Researcher: An arginine on a helix stands out among the largely uncharged residues of this site on ThiS, a sulfur carrier protein from Shewanella. The binder is an antibody Fv, numbered sequentially along each chain.

The target sequence is: MIQITINQQLENINTNVVLTELLDNKGISHNSVALVVNQRIIPRSQWHEYVCQPNDNIEFFSAVAGG

The starting design is: VH: EVKLQESGGGLVQPGGSLKLSCATSGFTFDYYWMYWVRQTPEKRLEWVAYIDDDSSLIYYPDTVKGRFTISRDNAKNTLYLQMSRLKSEDTAMYYCARLGIGLALDYWGQGTTVTVSS VL: DIVLTQSPSSLSASLGDTITITCHASQNINTKLSWYQQKPGNIPKLLIYKASTLQTGVPSRFSGSGSGTGFTLTISSLQPEDIATYYCQQSESGPLTFGGGTKLEIK

In silico complex, binder last:
């Protein structure tokens, strides 16, 4: 288990979770968000290979109004 | 060195069309969401289009929807804005900008001027 | 869309002064606010993101604060090169929106 922050909430997750798996576990559509890790957008092409690290700060940015 | 350079602006009559280009270098272009932002003669900043890293997500405000088309060619590191049915209200300096750190526009081009007048 | 209201719309100050510019958001945007500087004849330049984090290369006399709906840009020890229009921008939700700008003049 590692601890990360997702949208300002602390969460414990398994080690070796990649961003695509994190989104799937949260039920978030891959087509609706930018994924921000430590203040930087991670390109969609890298989501399947970026492994979440302890103390990562992860945020979702909705591209559509009202998101 | 991150560089963005717009081109394709000019004087056009109402109802006319222009295509803007933004040539980029010094960064991995296909990693970044890109924006077109315009600055009106009154110095207001307004977004006019944005596009994600692989063209899966594309958005426009109602003021330009149906008239403007944003696109990108990741093989050429170039962003485009096709503008049609131009109105006097579209007169502005048009910037391309990279969406980067903190979800801020961290690098801007020099801008290209579009003037719509009879 | 989230509306950002800047005040004042213009401001005149003396060299060496400390000045503040405010940005009010129409709804809670947490700390997702950025500040830009646009000097006369130049392009906008990112100064601050995440309400208070200085962009690389920005002098420490610039500082930002606030959260929720109220945000402040502070410029201390005002210099001649600080003549500019300053804009806030929110990134809590799309679309990104800008404040109306604050024009700073040095008298």
């Amino acid at each position: 288990m590692i601890q990360i922050t997702i949208n300002q909430q602390l969460e414990n997750i398994n080690t070796n979770v990649v961003l695509t798996e994190l989104l799937d576990n949260k039920g978030i559509s891959h087509n609706s968000v930018a994924l921000v890790v430590n203040q930087r957008i991670i390109p969609r092409s890298q989501w399947h290979e970026y492994v979440c690290q302890p103390n990562d700060n992860i945020e979702f940015f909705s591209a559509v109004a009202g998101g | 060195e991150v560089k963005l350079q717009e081109s394709g602006g000019g004087l056009v009559q109402p109802g006319g069309s222009l295509k803007l280009s933004c040539a980029t270098s010094g960064f991995t272009f296909d990693y970044y969401w890109m924006y077109w932002v315009r600055q009106t003669p009154e110095k207001r900043l307004e977004w006019v289009a944005y596009i994600d890293d692989d063209s899966s997500l594309i958005y426009y405000p109602d003021t330009v929807k149906g008239r403007f088309t944003i696109s990108r060619d990741n093989a050429k590191n170039t962003l485009y804005l096709q503008m049609s049915r131009l109105k006097s209200e579209d007169t502005a300096m048009y910037y391309c900008a990279r969406l980067g750190i903190g979800l801020a526009l961290d690098y801007w081009g020099q801008g290209t001027t579009v003037t719509v007048s009879s | 869309d989230i509306v950002l209201t800047q005040s004042p719309s213009s401001l005149s100050a003396s060299l060496g002064d400390t000045i503040t510019i405010t940005c009010h958001a129409s709804q809670n945007i947490n700390t997702k606010l950025s500040w830009y500087q646009q000097k006369p004849g130049n392009i906008p330049k990112l100064l601050i993101y995440k309400a208070s984090t200085l962009q690389t290369g920005v002098p420490s006399r610039f500082s930002g604060s606030g959260s929720g709906t109220g945000f402040t840009l502070t410029i201390s020890s005002l210099q001649p090169e600080d003549i500019a229009t300053y804009y806030c921008q929110q990134s809590e939700s799309g679309p990104l929106t800008f404040g109306g700008g604050t024009k700073l003049e040095i008298k």

Modeller: That arginine is target R44, which forms salt bridges with VH D52 and D54. Every structure here is computed, and every binding outcome is inferred from those structures rather than measured.

Researcher: VL K32, in CDR-L1, only grazes target E59. I'm tempted to drop K32R from the panel. Would that mean missing a better binder?

Modeller: No, it is predicted to bind about the same. The arginine makes a hydrogen bond to the backbone of target F60, but without a clear benefit, so the starting design stays.

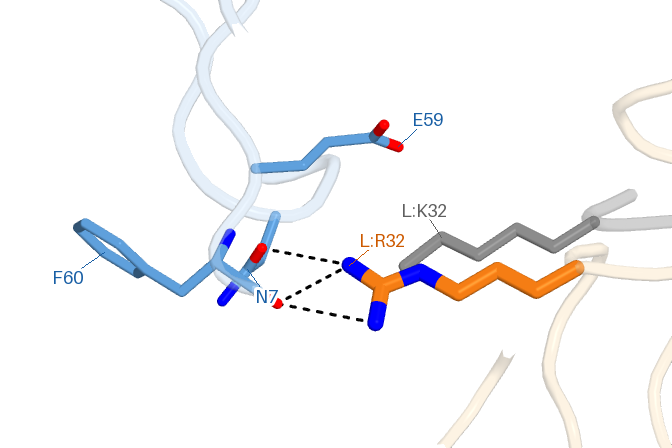
VL K32R beside target E59 and F60, with the old side chain gray, the new one orange and target residues blue. Each close-up shows one of several predicted models, with close polar atoms joined by dashes; the description keeps to bonds found in a majority of the models.

Researcher: VH D53, in CDR-H2, hydrogen-bonds to the backbone of target R44. Does D53L reduce binding?

Modeller: Yes, predicted binding falls, and the substitution is not kept. The variant has no reliable placement on the target. Leucine's side chain cannot hydrogen-bond, which may explain the loss.

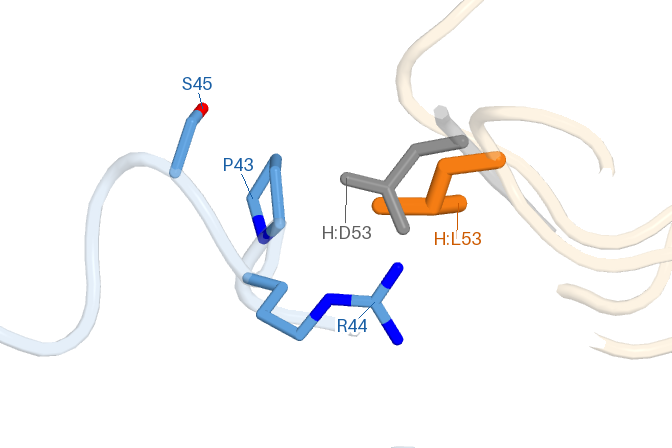
VH D53L beside target P43, R44 and S45.

Researcher: VH L57, also in CDR-H2, rests against target N31. How does L57Y affect recognition?

Modeller: Predicted recognition suffers, so leucine stays. The modelled complex is too uncertain to show what tyrosine touches, which leaves the cause unclear.

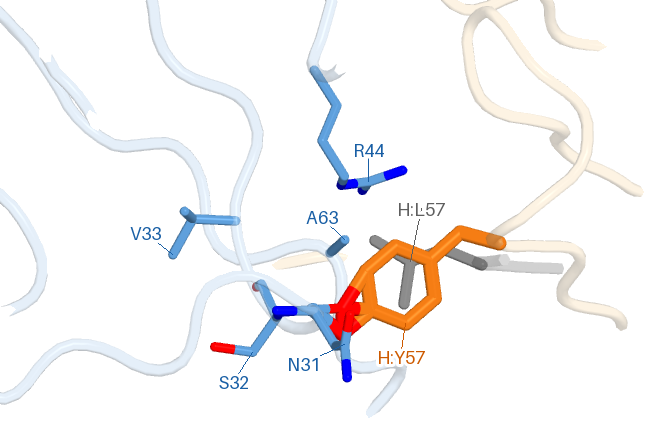
VH L57Y beside target N31, S32, V33 and A63.

Researcher: What would you expect from VH D53E, which lengthens the acid bonded to the backbone of target R44?

Modeller: Expect roughly unchanged binding. Glutamate keeps that hydrogen bond and adds a salt bridge to R44. Packing shifts elsewhere, with VH W33 gaining target F61 and VH L103 losing target I41, so gains and losses may cancel. The starting design remains the best design so far.

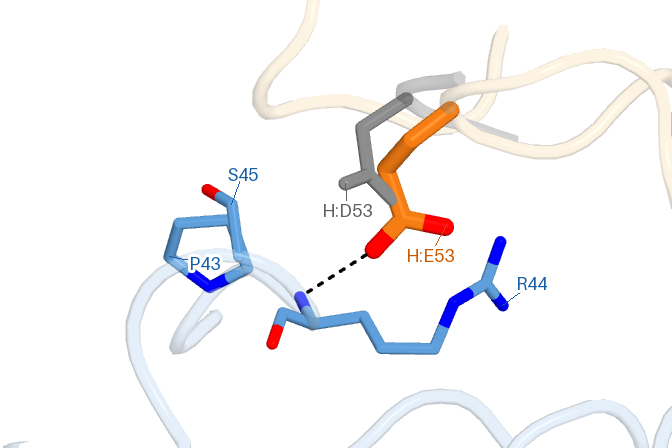
VH D53E beside target P43, R44 and S45.

Researcher: VH Y31, in CDR-H1, lies against target P43 and hydrogen-bonds to target Q46. Could Y31W weaken the interaction?

Modeller: Unlikely; it is predicted to stay similar. Tryptophan still covers P43 but gives up the bond to Q46, and VH L57 loses touch with target N31. Neither contact seems essential here. Tyrosine is retained.

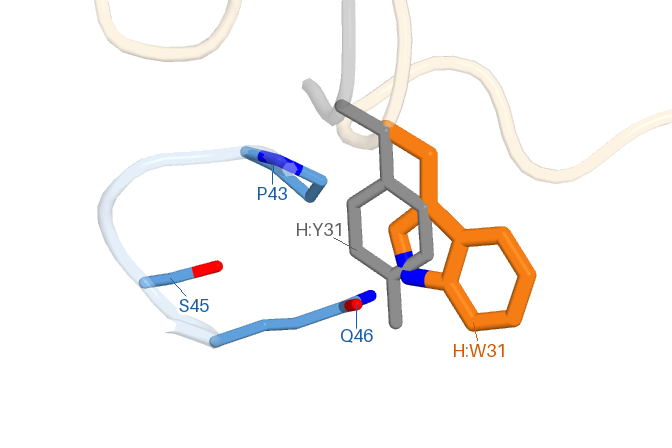
VH Y31W beside target P43, S45 and Q46.

Researcher: VL G94, in CDR-L3, forms backbone-to-backbone hydrogen bonds with target S62 and A65. Is G94Y harmful or helpful to the complex?

Modeller: Harmful, by prediction, so glycine stays. No dependable binding geometry emerges. Where backbones approach this closely, there may be no room for a ring, or the loop may need a conformation that glycine adopts more easily.

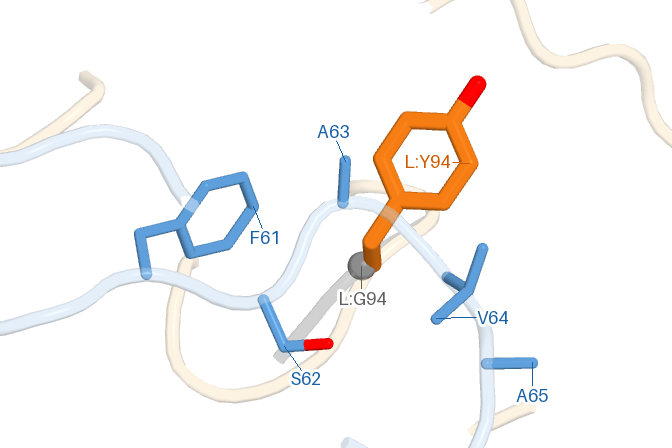
VL G94Y, laid onto the earlier design's pose, beside target F61 through A65.

Researcher: VH Y59 in CDR-H2 contacts target A63 and V64, while VH L99 in CDR-H3 contacts target I41. Would dropping the variant with Y59I and L99A mean missing a better binder?

Modeller: No, drop it; predicted binding declines, and its contacts cannot be assigned with confidence. Both substitutions shrink side chains that cover nonpolar target surface, so lost packing is plausible, but neither can be blamed individually.

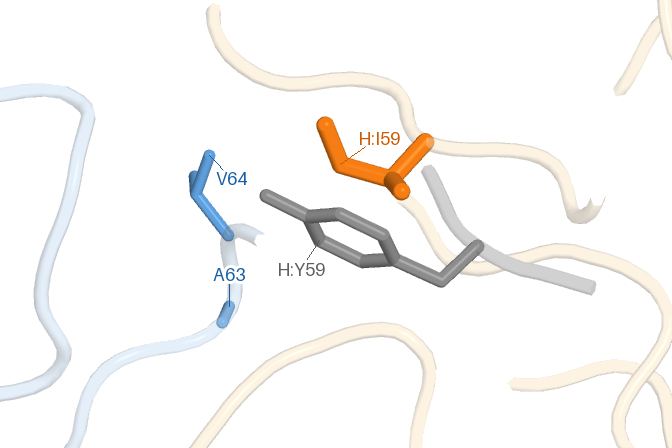
VH Y59I beside target A63 and V64.

Researcher: VH L57 touches target N31, and VL P95, in CDR-L3, touches target A65. Does combining L57W with P95F reduce binding?

Modeller: No, it greatly increases predicted binding, and this variant becomes the best design so far. VH W57 spreads across target S32, V33, A34 and A63, while VL F95 covers target A63, V64 and A65. Other contacts rearrange: VH W33 gains target F61 as VL L96 loses it, and VH L99 leaves target I41.

The rings probably bury the small nonpolar residues near the target's C-terminus more fully, though their separate contributions are unknown. Since tyrosine alone at VH 57 fares worse, simply being aromatic there is not enough.

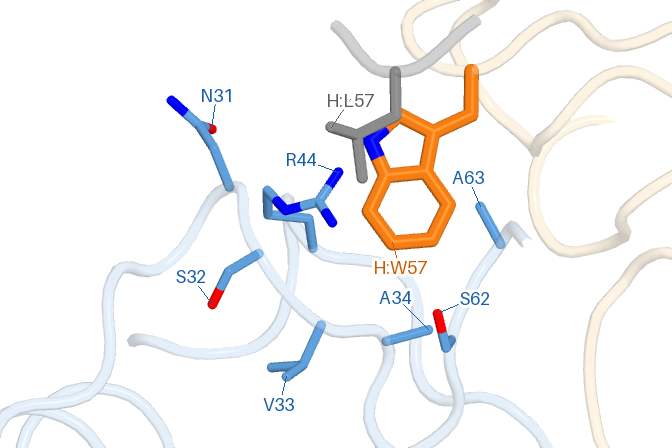
VH L57W beside target N31, S32, V33, A34 and A63.

Researcher: With those rings in place, VL K32 still only brushes target E59. What would you expect from K32R in this setting?

Modeller: Expect stronger binding, probably, and it is carried forward. The arginine forms a salt bridge with target E59 as well as a hydrogen bond to the backbone of target F60, and VH L99 picks up target F61. Arginine's broad, charged tip can engage an acid and a backbone carbonyl together. That salt bridge is absent when K32R is made in the starting design, which may explain the difference.

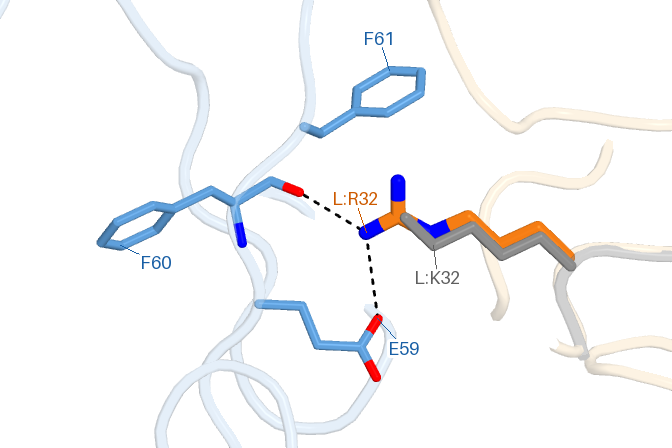
VL K32R beside target E59, F60 and F61.

Researcher: VL K50, in CDR-L2, leans on target Q39. Could you help me understand the effect of K50Y on recognition?

Modeller: Predicted recognition looks essentially the same, so lysine stays. Tyrosine keeps the Q39 contact and hydrogen-bonds to target E59. That bond may merely compensate for removing a positive charge near an acid.

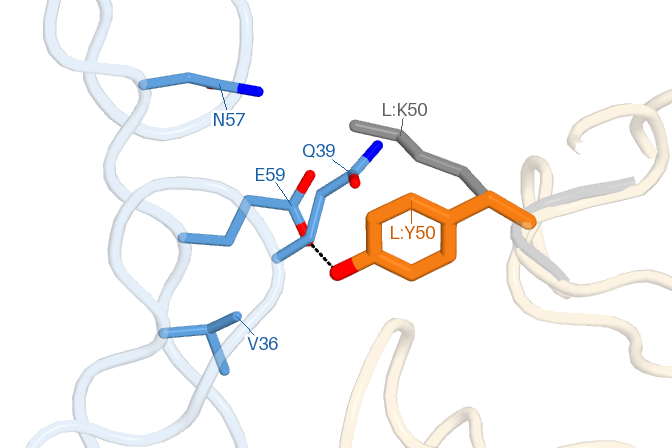
VL K50Y beside target Q39 and E59.

Researcher: In the best design so far, VH D53 simply rests against target P43. Could D53E weaken the interaction here?

Modeller: Unlikely; it is predicted to strengthen it, and glutamate is kept. It holds the P43 contact and hydrogen-bonds to the backbone of target R44, while VH D54 regains its salt bridge to that arginine. The extra length probably restores a bond that aspartate no longer makes. In the starting design aspartate already makes it, leaving less to gain.

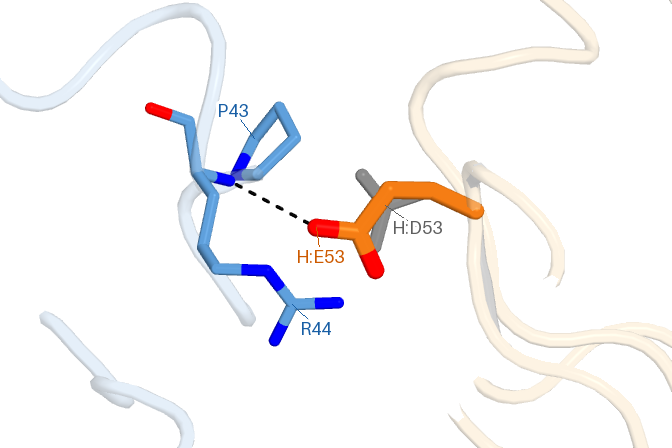
VH D53E beside target P43 and R44.

Researcher: VH Y50, in CDR-H2, sits against target A63 and hydrogen-bonds to its backbone. Is Y50W harmful or helpful?

Modeller: Harmful in the predictions, so tyrosine stays. Tryptophan touches A63 without the hydrogen bond. VH Y59 also loses target V64, and VL R32 loses its bond to target F60, although VH E53 gains a salt bridge with target R44. The missing hydroxyl and added bulk plausibly unsettle the fit.

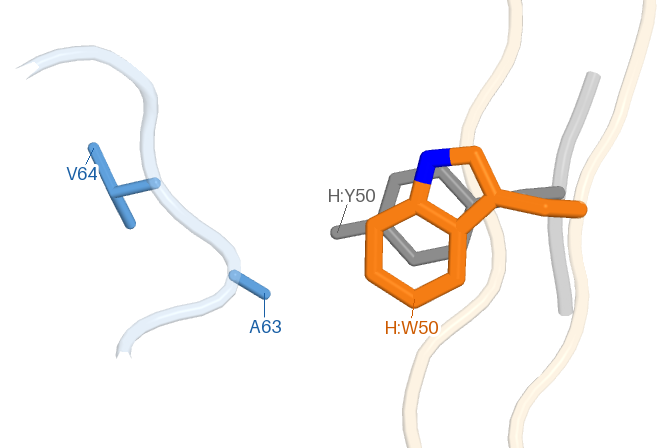
VH Y50W beside target A63 and V64.

Researcher: VH W57 now covers target S32, V33 and A63, and VL E92, in CDR-L3, just skims target F61. I'm tempted to skip W57R with E92F. Would I miss a better binder?

Modeller: No, leave it out; predicted binding declines sharply. VH R57 still touches A63 and hydrogen-bonds to the V33 backbone, but it brings positive charge close to target R44. VL F92 hardly reaches F61 either. Repulsion and the loss of tryptophan's broad face are likely causes, though removing the VL acid could contribute.

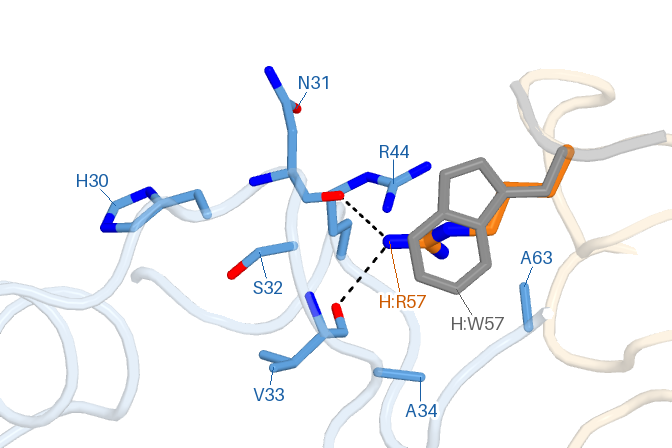
VH W57R beside target S32, V33, R44 and A63.

Researcher: VH L99 contacts target F61, while VL S93, in CDR-L3, touches target V64 and hydrogen-bonds to the backbone of target A65. Does L99M with S93K reduce binding?

Modeller: Yes, the predicted reduction is large, and neither is kept. The variant's position on the target is too uncertain for its contacts to be read. Lysine may crowd the target's terminal loop, or methionine may fit F61 less well, but the effects cannot be separated.

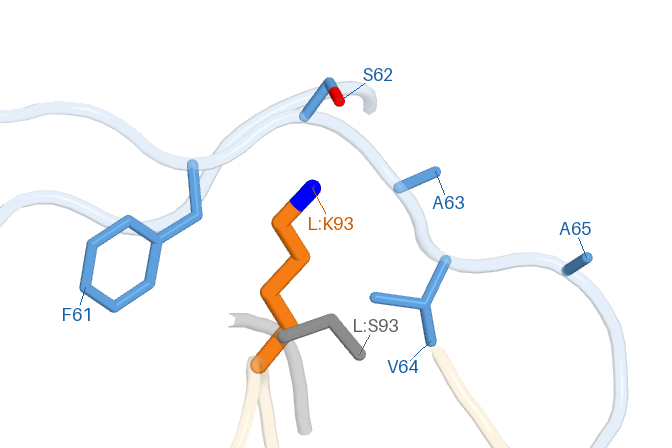
VL S93K beside target F61 through A65.

Researcher: VH Y31 lies against target P43 and Q46, with a hydrogen bond to the latter. What does Y31D do to recognition?

Modeller: Modelled recognition is about the same, and tyrosine remains. Aspartate preserves the P43 contact and the Q46 bond, although VH D54 loses its salt bridge with target R44. Together with Y31W, this suggests a tolerant position.

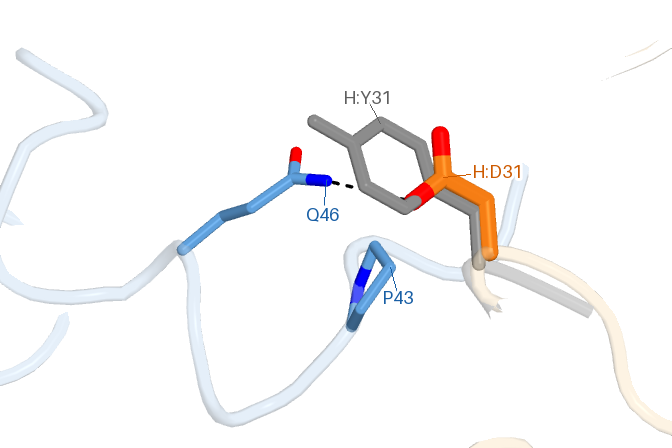
VH Y31D beside target P43 and Q46.

Researcher: Which design comes out best overall?

Modeller: The one carrying VH D53E and L57W with VL K32R and P95F. It is predicted to bind far better than the starting design, and its interface is modelled with confidence.

Its sequence is: VH: EVKLQESGGGLVQPGGSLKLSCATSGFTFDYYWMYWVRQTPEKRLEWVAYIDEDSSWIYYPDTVKGRFTISRDNAKNTLYLQMSRLKSEDTAMYYCARLGIGLALDYWGQGTTVTVSS VL: DIVLTQSPSSLSASLGDTITITCHASQNINTRLSWYQQKPGNIPKLLIYKASTLQTGVPSRFSGSGSGTGFTLTISSLQPEDIATYYCQQSESGFLTFGGGTKLEIK

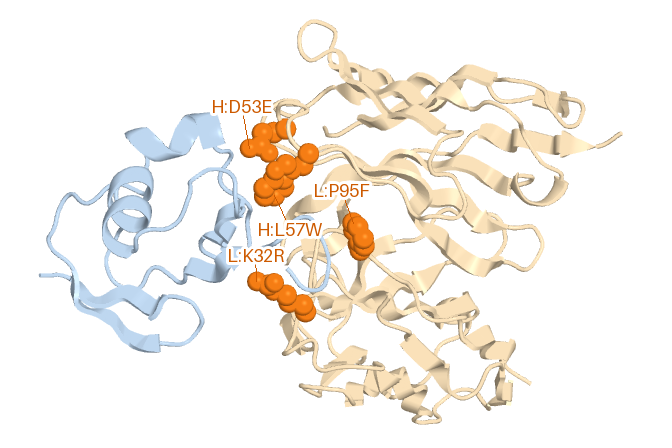
The whole final complex, with the target pale blue, the binder pale orange and the side chains that differ from the start as orange spheres.

Researcher: What does this target want from a binder?

Modeller: The predictions favor broad rings around target A63 to A65: VH W57 and VL F95 as a pair, supported by VH Y59 and the hydrogen-bonding VH Y50. Small residues at VL 93 and 94 appear to let the backbones meet there. Nonpolar VH W33, L99 and L103 cover the patch around target I41 and F61.

They also favor complementary charges with enough reach: acids at VH 52 to 54 around target R44, with glutamate at 53, and arginine at VL 32 against target E59. Both of those substitutions help only in designs that already carry the paired rings, so a neutral substitution can be worth revisiting. VH 31 and VL 50 tolerate the alternatives tried.

The predictions argue against leucine at VH 53, tryptophan at VH 50, and tyrosine at VH 57 or VL 94. With less certainty, because the substitutions come in pairs, they also discourage trimming VH 59 and 99, putting lysine at VL 93, and placing positive charge beside target R44.